The target is a DUF3969 family protein from Enterobacterales.

Target sequence: MKNDMSVIVSMLCKKTPKVMNLIQESLDIFIALRCSSVEEIMNDKTLLDDLNRYVNETLYDEMDLEYGSVIIKIVSNK

Starting antibody Fv, numbered sequentially along each chain: VH: QVQLQESGPGLVKPSQTLSLTCSFSGFQLSTSRLSAGWIRQPSGKGLEWLAHIKSGDEKYYNPSLKSRLTISKDTSKNQVSLKITSVTAADTAVYFCAHLRPLHNVFDYWGQGTLVTVSS VL: DIQMTQSTSSLSASVGDRVTITCRASQSIGKHLNWYQQKPGKAVKLLIYYAINLRSGVPSRFSGSGSGTDYTLTISSLQQEDFATYFCQQFYSSAWTFGQGTKLEIK

Here is the predicted structure of the unmutated complex.
């Protein structure tokens, strides 16, 4: 079955496996902490803003990437 | 390749201070910006979290051991250190250092461990 | 402190078996639980984070499940390299605790 949603990652930094793994793992943890699904984030701008902050803070902590180097969007495939 | 390596005395007499160091390599960040923790494992027993230190030098200790523990960084040597005062036989264990992702609460990379025996 | 109990300290199995390792918390921990793998002479590896999420690079035969107080690590088809000791760890409280480990041995 096709997924109804896509996670779009816009990056101002070099796309490396380590950075992509950190982004994915941060997303998984954010979902576990703040919501029940990716769909919930798509429908709540506050959750989306919090997700972007969480991902960028993680990348700063682990990779010294400047805040705003990554922007996460969640879009419907419909 | 990310690596951590513990270094310790091997043998310590009761009542002395146990000093451990952890050396880091393969990380993008300098040691001053890394978060790391210490975990120990007595023979045949579970793991016990001892302490961790975050990138901003914020320190966290196991409450049951807090009065005896000191965690610190030495950026000139690229090391994170742990001291345990007034050791007894109960402190005999394999000691691990591990890299902490402070926002994820996971130890994502561990050293191989170093055995410390407390004996007369 | 939140006590983490792995009721089985040693488990014997054969290559190809489905293996389940359990971990019980003394109180509900809301999936604030990680699983680690330890082999002699090698660095401990993170397998599962937040109870159910597979770390990148860990084989898909590993999975985590559970909620509240009861958590499991499952290996769907045991491989030779999977013989190791497995630990759960809670981070719900400020005093982080681990289970004592389950050693998975060749039958």
């Amino acid at each position: 079955m096709k997924n109804d949603m896509s996670v779009i990652v816009s990056m101002l930094c070099k796309k490396t496996p380590k950075v992509m793994n950190l982004i994915q793992e941060s997303l998984d943890i954010f979902i576990a902490l703040r919501c029940s699904s990716v769909e919930e984030i798509m429908n709540d701008k506050t959750l989306l803003d919090d997700l972007n902050r969480y991902v960028n803070e993680t990348l700063y902590d682990e990779m010294d990437l400047e805040y705003g180097s990554v922007i996460i969007k969640i879009v419907s495939n419909k | 390749q990310v690596q951590l390596q513990e270094s310790g005395p091997g043998l310590v007499k009761p009542s002395q201070t146990l000093s451990l160091t952890c050396s880091f390599s393969g990380f993008q960040l300098s040691t001053s910006r890394l978060s790391a923790g210490w975990i120990r494992q007595p023979s045949g027993k579970g793991l016990e979290w001892l302490a961790h230190i975050k990138s901003g030098d914020e320190k966290y200790y196991n409450p049951s051991l807090k009065s005896r523990l000191t965690i610190s960084k030495d950026t000139s040597k690229n090391q994170v250190s742990l001291k345990i005062t007034s050791v007894t036989a109960a402190d005999t264990a394999v000691y691990f250092c591990a890299h902490l992702r402070p926002l994820h609460n996971v130890f994502d990379y561990w050293g191989q461990g170093t055995l410390v025996t407390v004996s007369s | 402190d939140i006590q983490m109990t792995q009721s089985t300290s040693s488990l014997s199995a054969s290559v190809g078996d489905r293996v389940t390792i359990t971990c019980r918390a003394s109180q509900s921990i809301g999936k604030h639980l990680n699983w680690y793998q330890q082999k002699p002479g090698k660095a401990v590896k993170l397998l599962i984070y937040y109870a159910i999420n597979l770390r990148s690079g860990v084989p898909s035969r590993f999975s985590g499940s559970g909620s509240g107080t009861d958590y499991t690590l499952t290996i769907s088809s045991l491989q030779q390299e999977d013989f190791a000791t497995y630990f759960c760890q809670q981070f719900y409280s400020s005093a982080w605790t681990f289970g004592q480990g389950t050693k998975l041995e060749i039958k």

All structures here are computed rather than measured, so read every effect on binding as a prediction.

Q: Would heavy L103V be a step backward for the starting design?

A: Yes, predicted binding worsens. Heavy Leu103, in CDR-H3, rests against target Tyr54, Glu57 and Thr58, and its backbone hydrogen-bonds to Tyr54. With valine, no reliable pose emerges. Valine is shorter and branches closer to the backbone, so it may fail to reach across this helical surface. The starting sequence remains the working design.

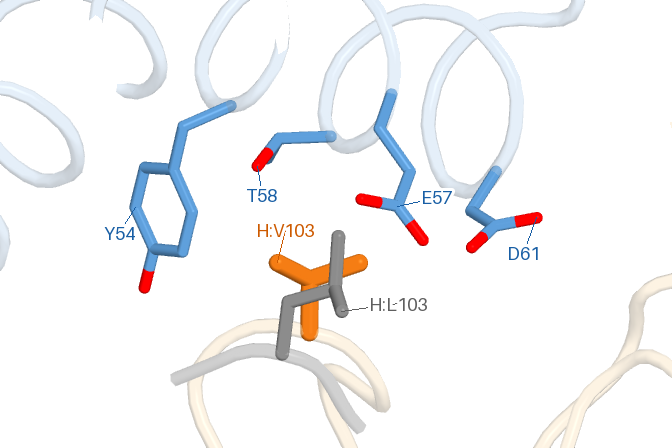
Heavy L103V near target Tyr54, Glu57, Thr58 and Asp61, with the old side chain in gray, the new one in orange and target residues in blue. Throughout, dashed lines are the polar contacts of just the one model drawn; the description keeps to bonds found in a majority of the models.

Q: Is heavy L29T predicted to strengthen or weaken binding?

A: It is predicted to strengthen it. In CDR-H1, heavy Leu29 lies against target Glu62 and Asp64. Threonine keeps only the Glu62 contact, and heavy His99 loses its hydrogen bond to that same residue. These losses do not explain the gain, though a small polar side chain may suit acidic surroundings better than a greasy one. Heavy L29T joins the working design.

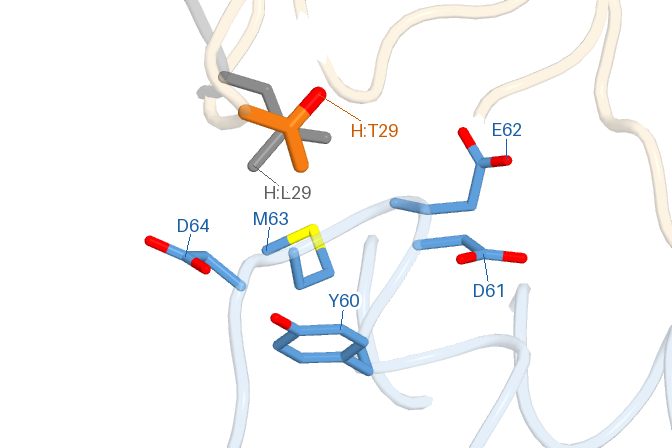
Heavy L29T beside the target stretch from Tyr60 to Asp64.

Q: Does light R55T favour binding or disfavour it?

A: It strongly disfavours it in the prediction. Light Arg55, in CDR-L2, only grazes target Glu25, yet the threonine variant cannot be placed on the target with confidence. So faint a contact hardly accounts for the loss. The arginine may offer longer-range attraction to the acidic surface, or help support neighbouring loops.

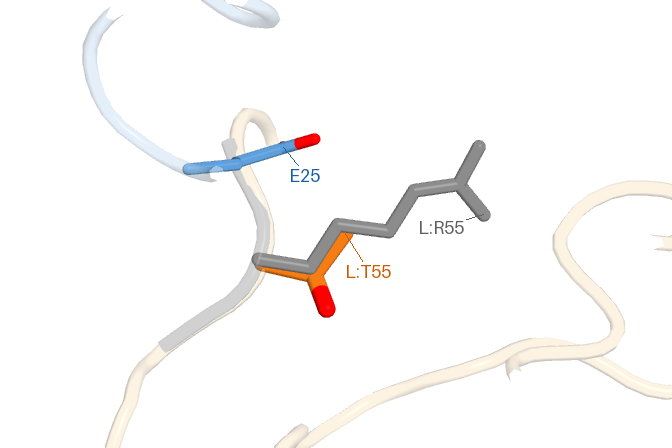
Light R55T with target Glu25.

Q: What would you expect if heavy H104M were applied to the working design?

A: Expect much weaker binding. Heavy His104, in CDR-H3, nestles among target Glu25, Ser26, Ile29, Tyr54 and Thr58 and hydrogen-bonds to Ser26. Methionine yields no dependable model of the complex. Its flexible, largely nonpolar chain probably cannot replace a flat ring that both fills space and makes a directed polar bond.

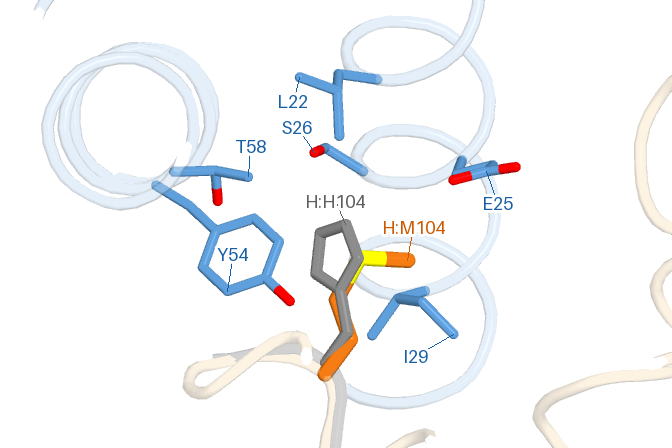
Heavy H104M among target Leu22, Glu25, Ser26, Ile29, Tyr54 and Thr58.

Q: Would heavy R101L set this binder back?

A: Yes, predicted binding falls sharply. Heavy Arg101, also in CDR-H3, leans on target Leu22 and Glu62 and forms a salt bridge with Glu25. The variant has no convincing bound arrangement. Leucine could in principle offer nonpolar contact, but it gives up both charge and reach, which likely matter between these glutamates.

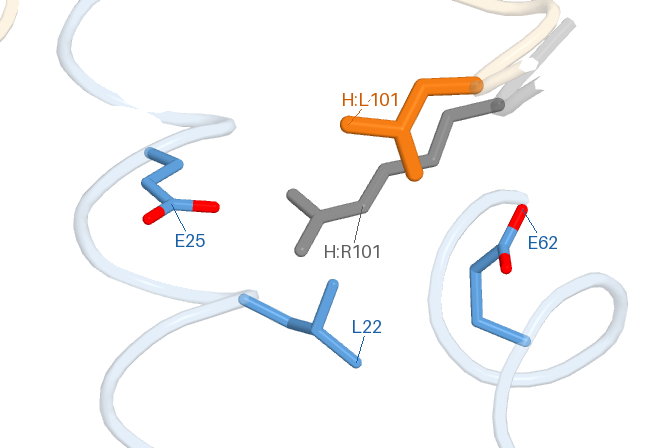
Heavy R101L, laid onto the earlier design's pose, with target Leu22, Glu25 and Glu62.

Q: Is the heavy R101F variant predicted to bind more strongly or more weakly?

A: Far more weakly, by the prediction. Its position on the target is uncertain. Phenylalanine is larger than leucine and might seem a good partner for target Leu22, but it cannot reproduce the arginine's salt bridge to target Glu25. Extra hydrophobic bulk apparently does not compensate.

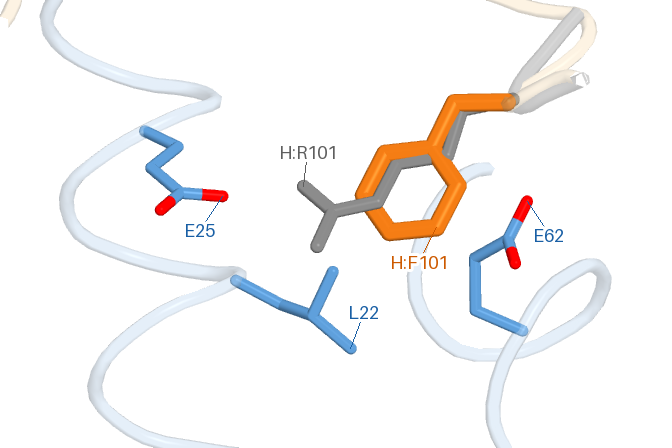
Heavy R101F, superimposed on the earlier design's pose, beside target Leu22, Glu25 and Glu62.

Q: Does heavy L103S work for binding or against it?

A: It is computed to work heavily against it. In the working design, heavy Leu103 contacts target Tyr54 and Glu57 and retains its backbone hydrogen bond to Tyr54. Serine has the same backbone atoms, yet gives no trustworthy pose. This suggests that the leucine side chain matters in its own right, perhaps by covering the tyrosine and holding the backbone in place.

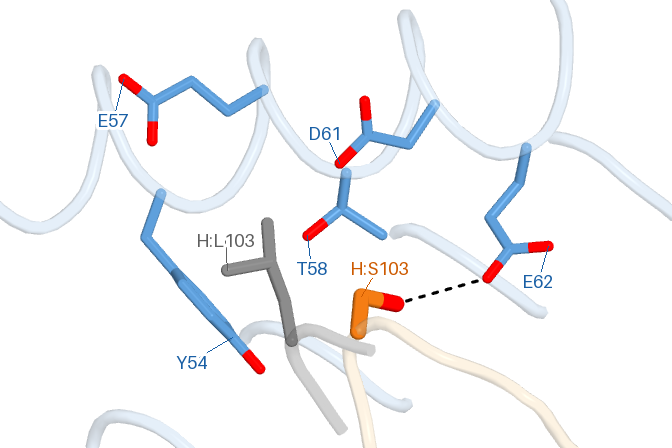
Heavy L103S with target Tyr54, Glu57, Thr58, Asp61 and Glu62.

Q: What would you expect from a trial of heavy R101K?

A: Expect a large drop in binding. Lysine preserves the positive charge, but the modelled antibody no longer settles clearly on the target. Arginine reaches farther and ends in a flat group with more hydrogen-bond donors. Taken with leucine and phenylalanine, the result suggests that pairing with target Glu25 while touching Leu22 and Glu62 takes arginine's shape as well as its charge.

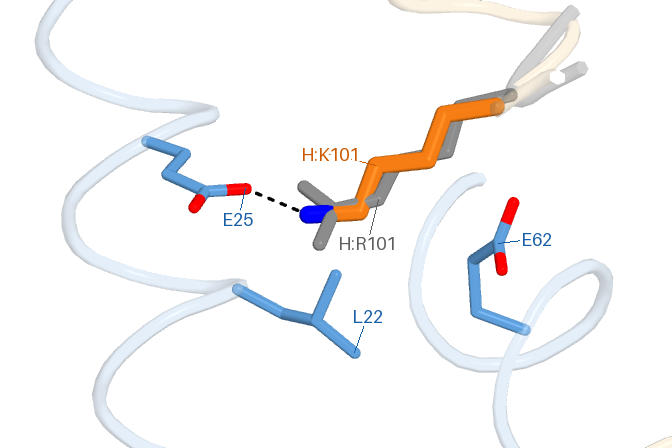
Heavy R101K near target Leu22, Glu25 and Glu62.

Q: Would heavy S55R be a step backward?

A: No, it is a predicted step forward. Heavy Ser55, in CDR-H2, scarcely reaches target Asp61, whereas arginine spans the gap and forms a salt bridge with it. Heavy Pro102 also comes to rest against that aspartate. The gain plausibly comes from giving an underused acidic residue a partner of opposite charge. The working design now carries heavy L29T + S55R.

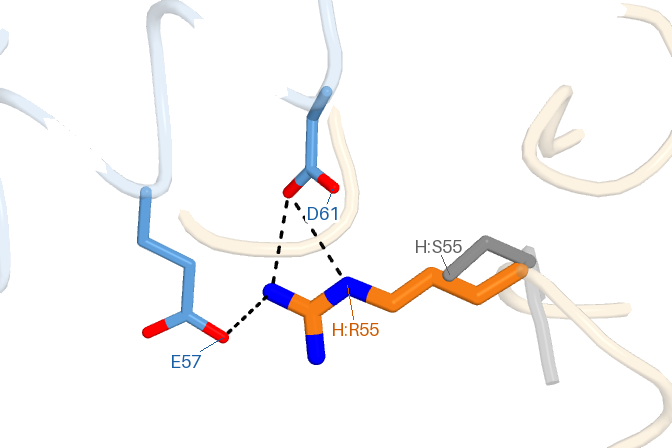
Heavy S55R with target Glu57 and Asp61.

Q: Is light Y49K predicted to tighten or loosen binding?

A: It is predicted to loosen it greatly. Although it is a framework residue, light Tyr49 lies across target Glu25, Asp28 and Ile29 and hydrogen-bonds to Asp28. Lysine leaves the complex poorly defined, despite the acidic residues on offer. A positive charge seems a poor trade for a broad ring and a well-placed hydroxyl.

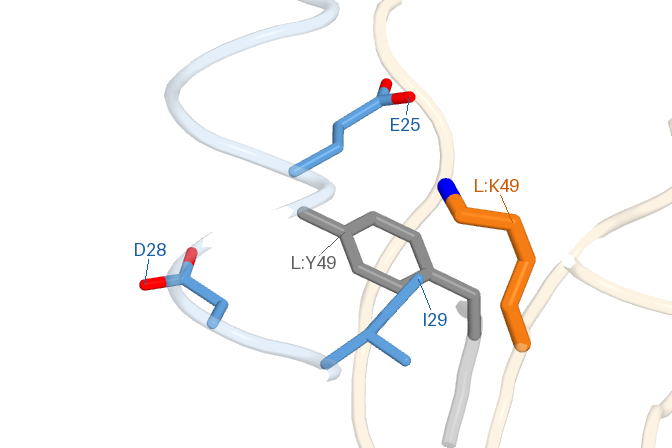
Light Y49K beside target Glu25, Asp28 and Ile29.

Q: Does heavy L103R favour or disfavour binding?

A: It disfavours predicted binding by a wide margin. Heavy Leu103 touches target Glu57 as well as Tyr54, so one could imagine a new salt bridge, but no credible pose supports that idea. Arginine may be too long and too polar for the spot that leucine occupies.

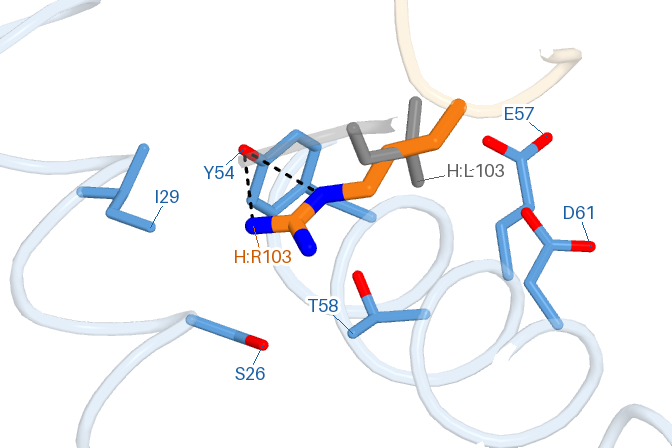
Heavy L103R among target Ser26, Ile29, Tyr54, Glu57, Thr58 and Asp61.

Q: What should you expect if the binder carries heavy H104Y?

A: Expect binding to be far weaker. Tyrosine keeps an aromatic ring, but how this variant would sit on the target is unresolved. Heavy His104 fits between target Ser26 and Ile29 on one side and Tyr54 and Thr58 on the other. A larger ring probably crowds that space and puts its polar group beyond the right spot for Ser26.

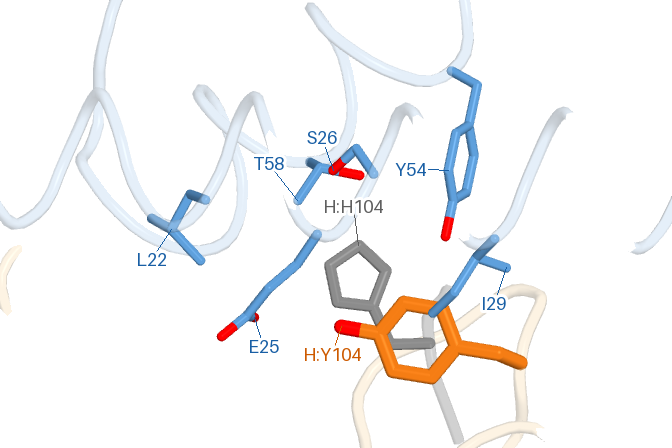
Heavy H104Y with target Leu22, Glu25, Ser26, Ile29, Tyr54 and Thr58.

Q: Would heavy R33Y cost this binder ground?

A: Yes, modelled binding worsens a great deal. Heavy Arg33, in CDR-H1, presses against target Tyr60, and tyrosine in its place produces no reliable complex. In the starting model, the arginine also hydrogen-bonds to the backbone of target Tyr60 and forms a salt bridge with Asp64. Those polar contacts vary between models, but they hint at a role that a neutral ring cannot fill.

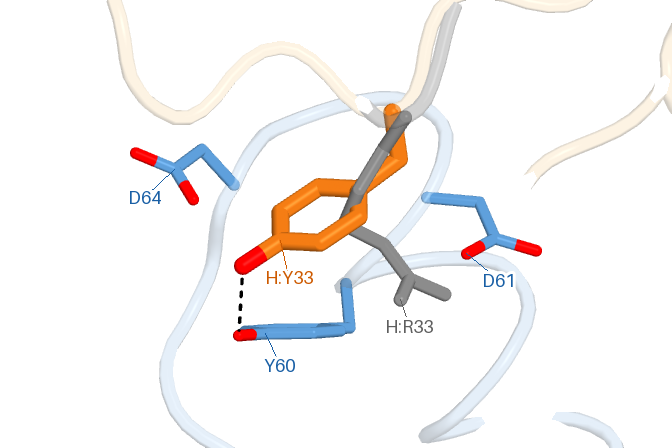
Heavy R33Y near target Tyr60, Asp61 and Asp64.

Q: Is heavy L103I predicted to strengthen or weaken binding to the target?

A: It is predicted to weaken it. Isoleucine keeps leucine's contacts with target Tyr54 and Glu57, including the backbone hydrogen bond, but neighbouring heavy Pro102 loses touch with target Asp61. Like valine, isoleucine branches next to the backbone and may shift the loop. Both cost less than serine or arginine, suggesting that hydrophobic character matters most here and that shape decides among the nonpolar options.

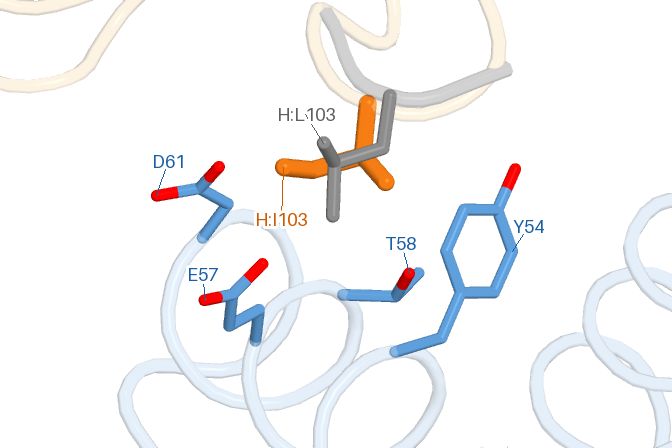
Heavy L103I beside target Tyr54, Glu57, Thr58 and Asp61.

Q: Does heavy H104T help binding or hinder it?

A: It hinders it severely in the prediction. Threonine can form hydrogen bonds, but is probably too short to reach target Ser26 while also meeting Ile29 and Tyr54, and no clear binding mode appears. Flexible, larger and smaller replacements all fare badly, which points to histidine's particular combination of size and polarity.

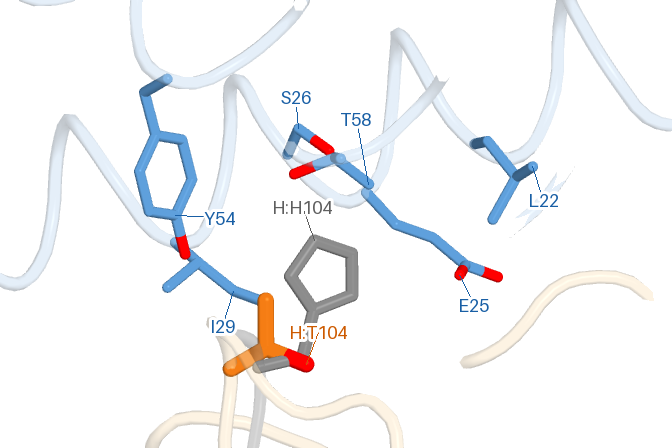
Heavy H104T amid target Leu22, Glu25, Ser26, Ile29, Tyr54 and Thr58.

Q: What would you expect if heavy T29Y were tried against the target?

A: Expect weaker binding. In the current working design, heavy Thr29 hydrogen-bonds to the backbone of target Asp61. Tyrosine exchanges that bond for contact with target Asp61, Glu62 and Asp64, and heavy Arg55 gains packing against Asp61. Broader contact need not be better: as with the original leucine, a bulky side chain may screen these acidic groups from water without repaying the cost.

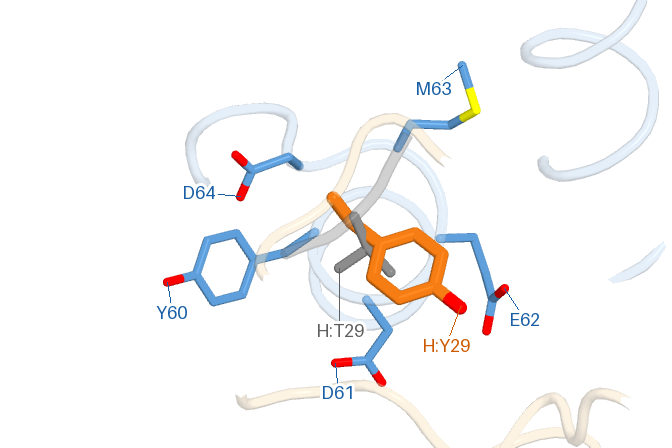
Heavy T29Y alongside target residues Tyr60 through Asp64.

Q: Would heavy H99R be a step backward for this binder?

A: Yes, a large one in predicted binding. Heavy His99, near the base of CDR-H3, now only brushes target Glu62. Arginine might be imagined pairing with that glutamate, but the variant cannot be positioned with any certainty. The contacts leave the loss unexplained; possibly the longer side chain disturbs the footing of the loop.

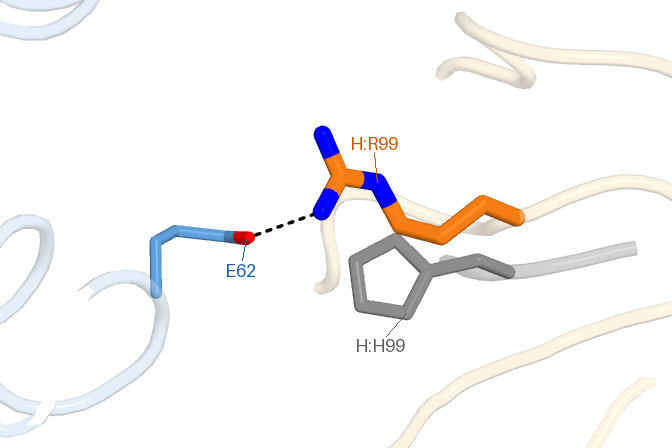
Heavy H99R with target Glu62.

Q: Is the light H32I variant predicted to strengthen or weaken binding?

A: It is predicted to strengthen it. Light His32, in CDR-L1, sits against target Leu33, while isoleucine makes only glancing contact there. Elsewhere, heavy His104 gains a hydrogen bond to target Thr58 and loses its packing against Glu25. The local contact does not explain the improvement, which may come indirectly from a small adjustment of CDR-H3. The substitution enters the working design.

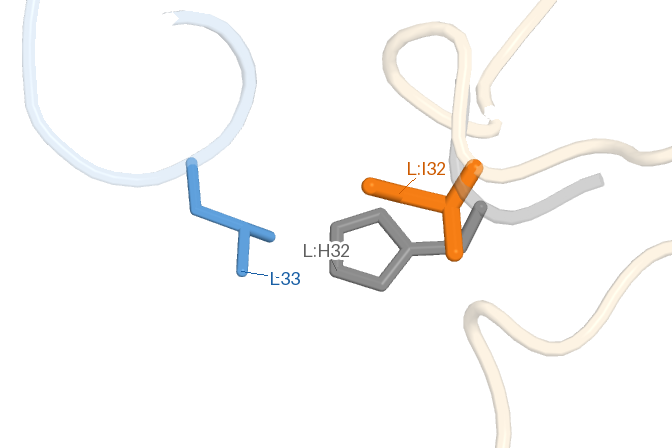
Light H32I next to target Leu33.

The best design of the series combines heavy L29T + heavy S55R + light H32I. Its predicted binding is far better than that of the start, and its interface is modelled with moderate confidence.

Final sequence: VH: QVQLQESGPGLVKPSQTLSLTCSFSGFQTSTSRLSAGWIRQPSGKGLEWLAHIKRGDEKYYNPSLKSRLTISKDTSKNQVSLKITSVTAADTAVYFCAHLRPLHNVFDYWGQGTLVTVSS VL: DIQMTQSTSSLSASVGDRVTITCRASQSIGKILNWYQQKPGKAVKLLIYYAINLRSGVPSRFSGSGSGTDYTLTISSLQQEDFATYFCQQFYSSAWTFGQGTKLEIK

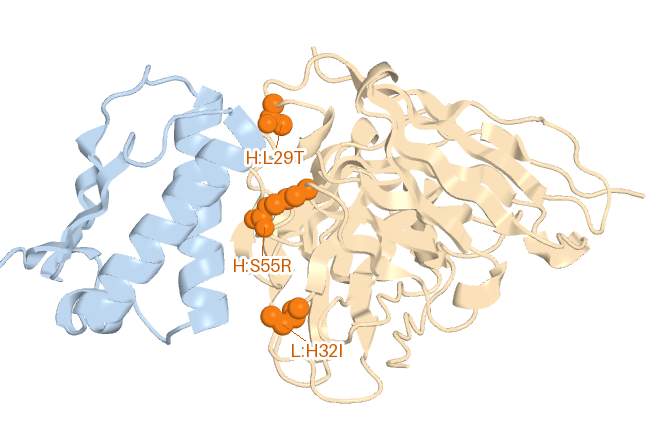
The whole final complex, with the target in pale blue, the binder in pale orange and the side chains that differ from the start as orange spheres.

Against this acidic, mostly helical site, the predictions favour an interface built around CDR-H3. Heavy Arg101 pairs with target Glu25, heavy Leu103 covers target Tyr54 and Glu57, and heavy His104 fits against target Ile29 and Tyr54 while hydrogen-bonding to Ser26 and Thr58. Even close chemical relatives lower predicted binding at these positions.

Around that core, they favour arginine at heavy 33 for target Tyr60 and Asp64, arginine at heavy 55 for target Asp61, and a small polar threonine at heavy 29 near the same aspartate. Light Tyr49 supplies a ring and hydroxyl for target Glu25, Asp28 and Ile29. Light Tyr50 extends the aromatic contact to target Ala32 and Leu33, though no trial probes it. Isoleucine is preferred to histidine at light 32, perhaps for its effect on nearby residues.

The predictions argue against bulky side chains at heavy 29, and against assuming that residues with little direct contact, such as light Arg55 and heavy His99, are free to change. They also discourage adding positive charge simply because the site is acidic. Added charge is favoured where a short side chain leaves an acidic partner within reach, and disfavoured where it displaces a well-fitted leucine or tyrosine.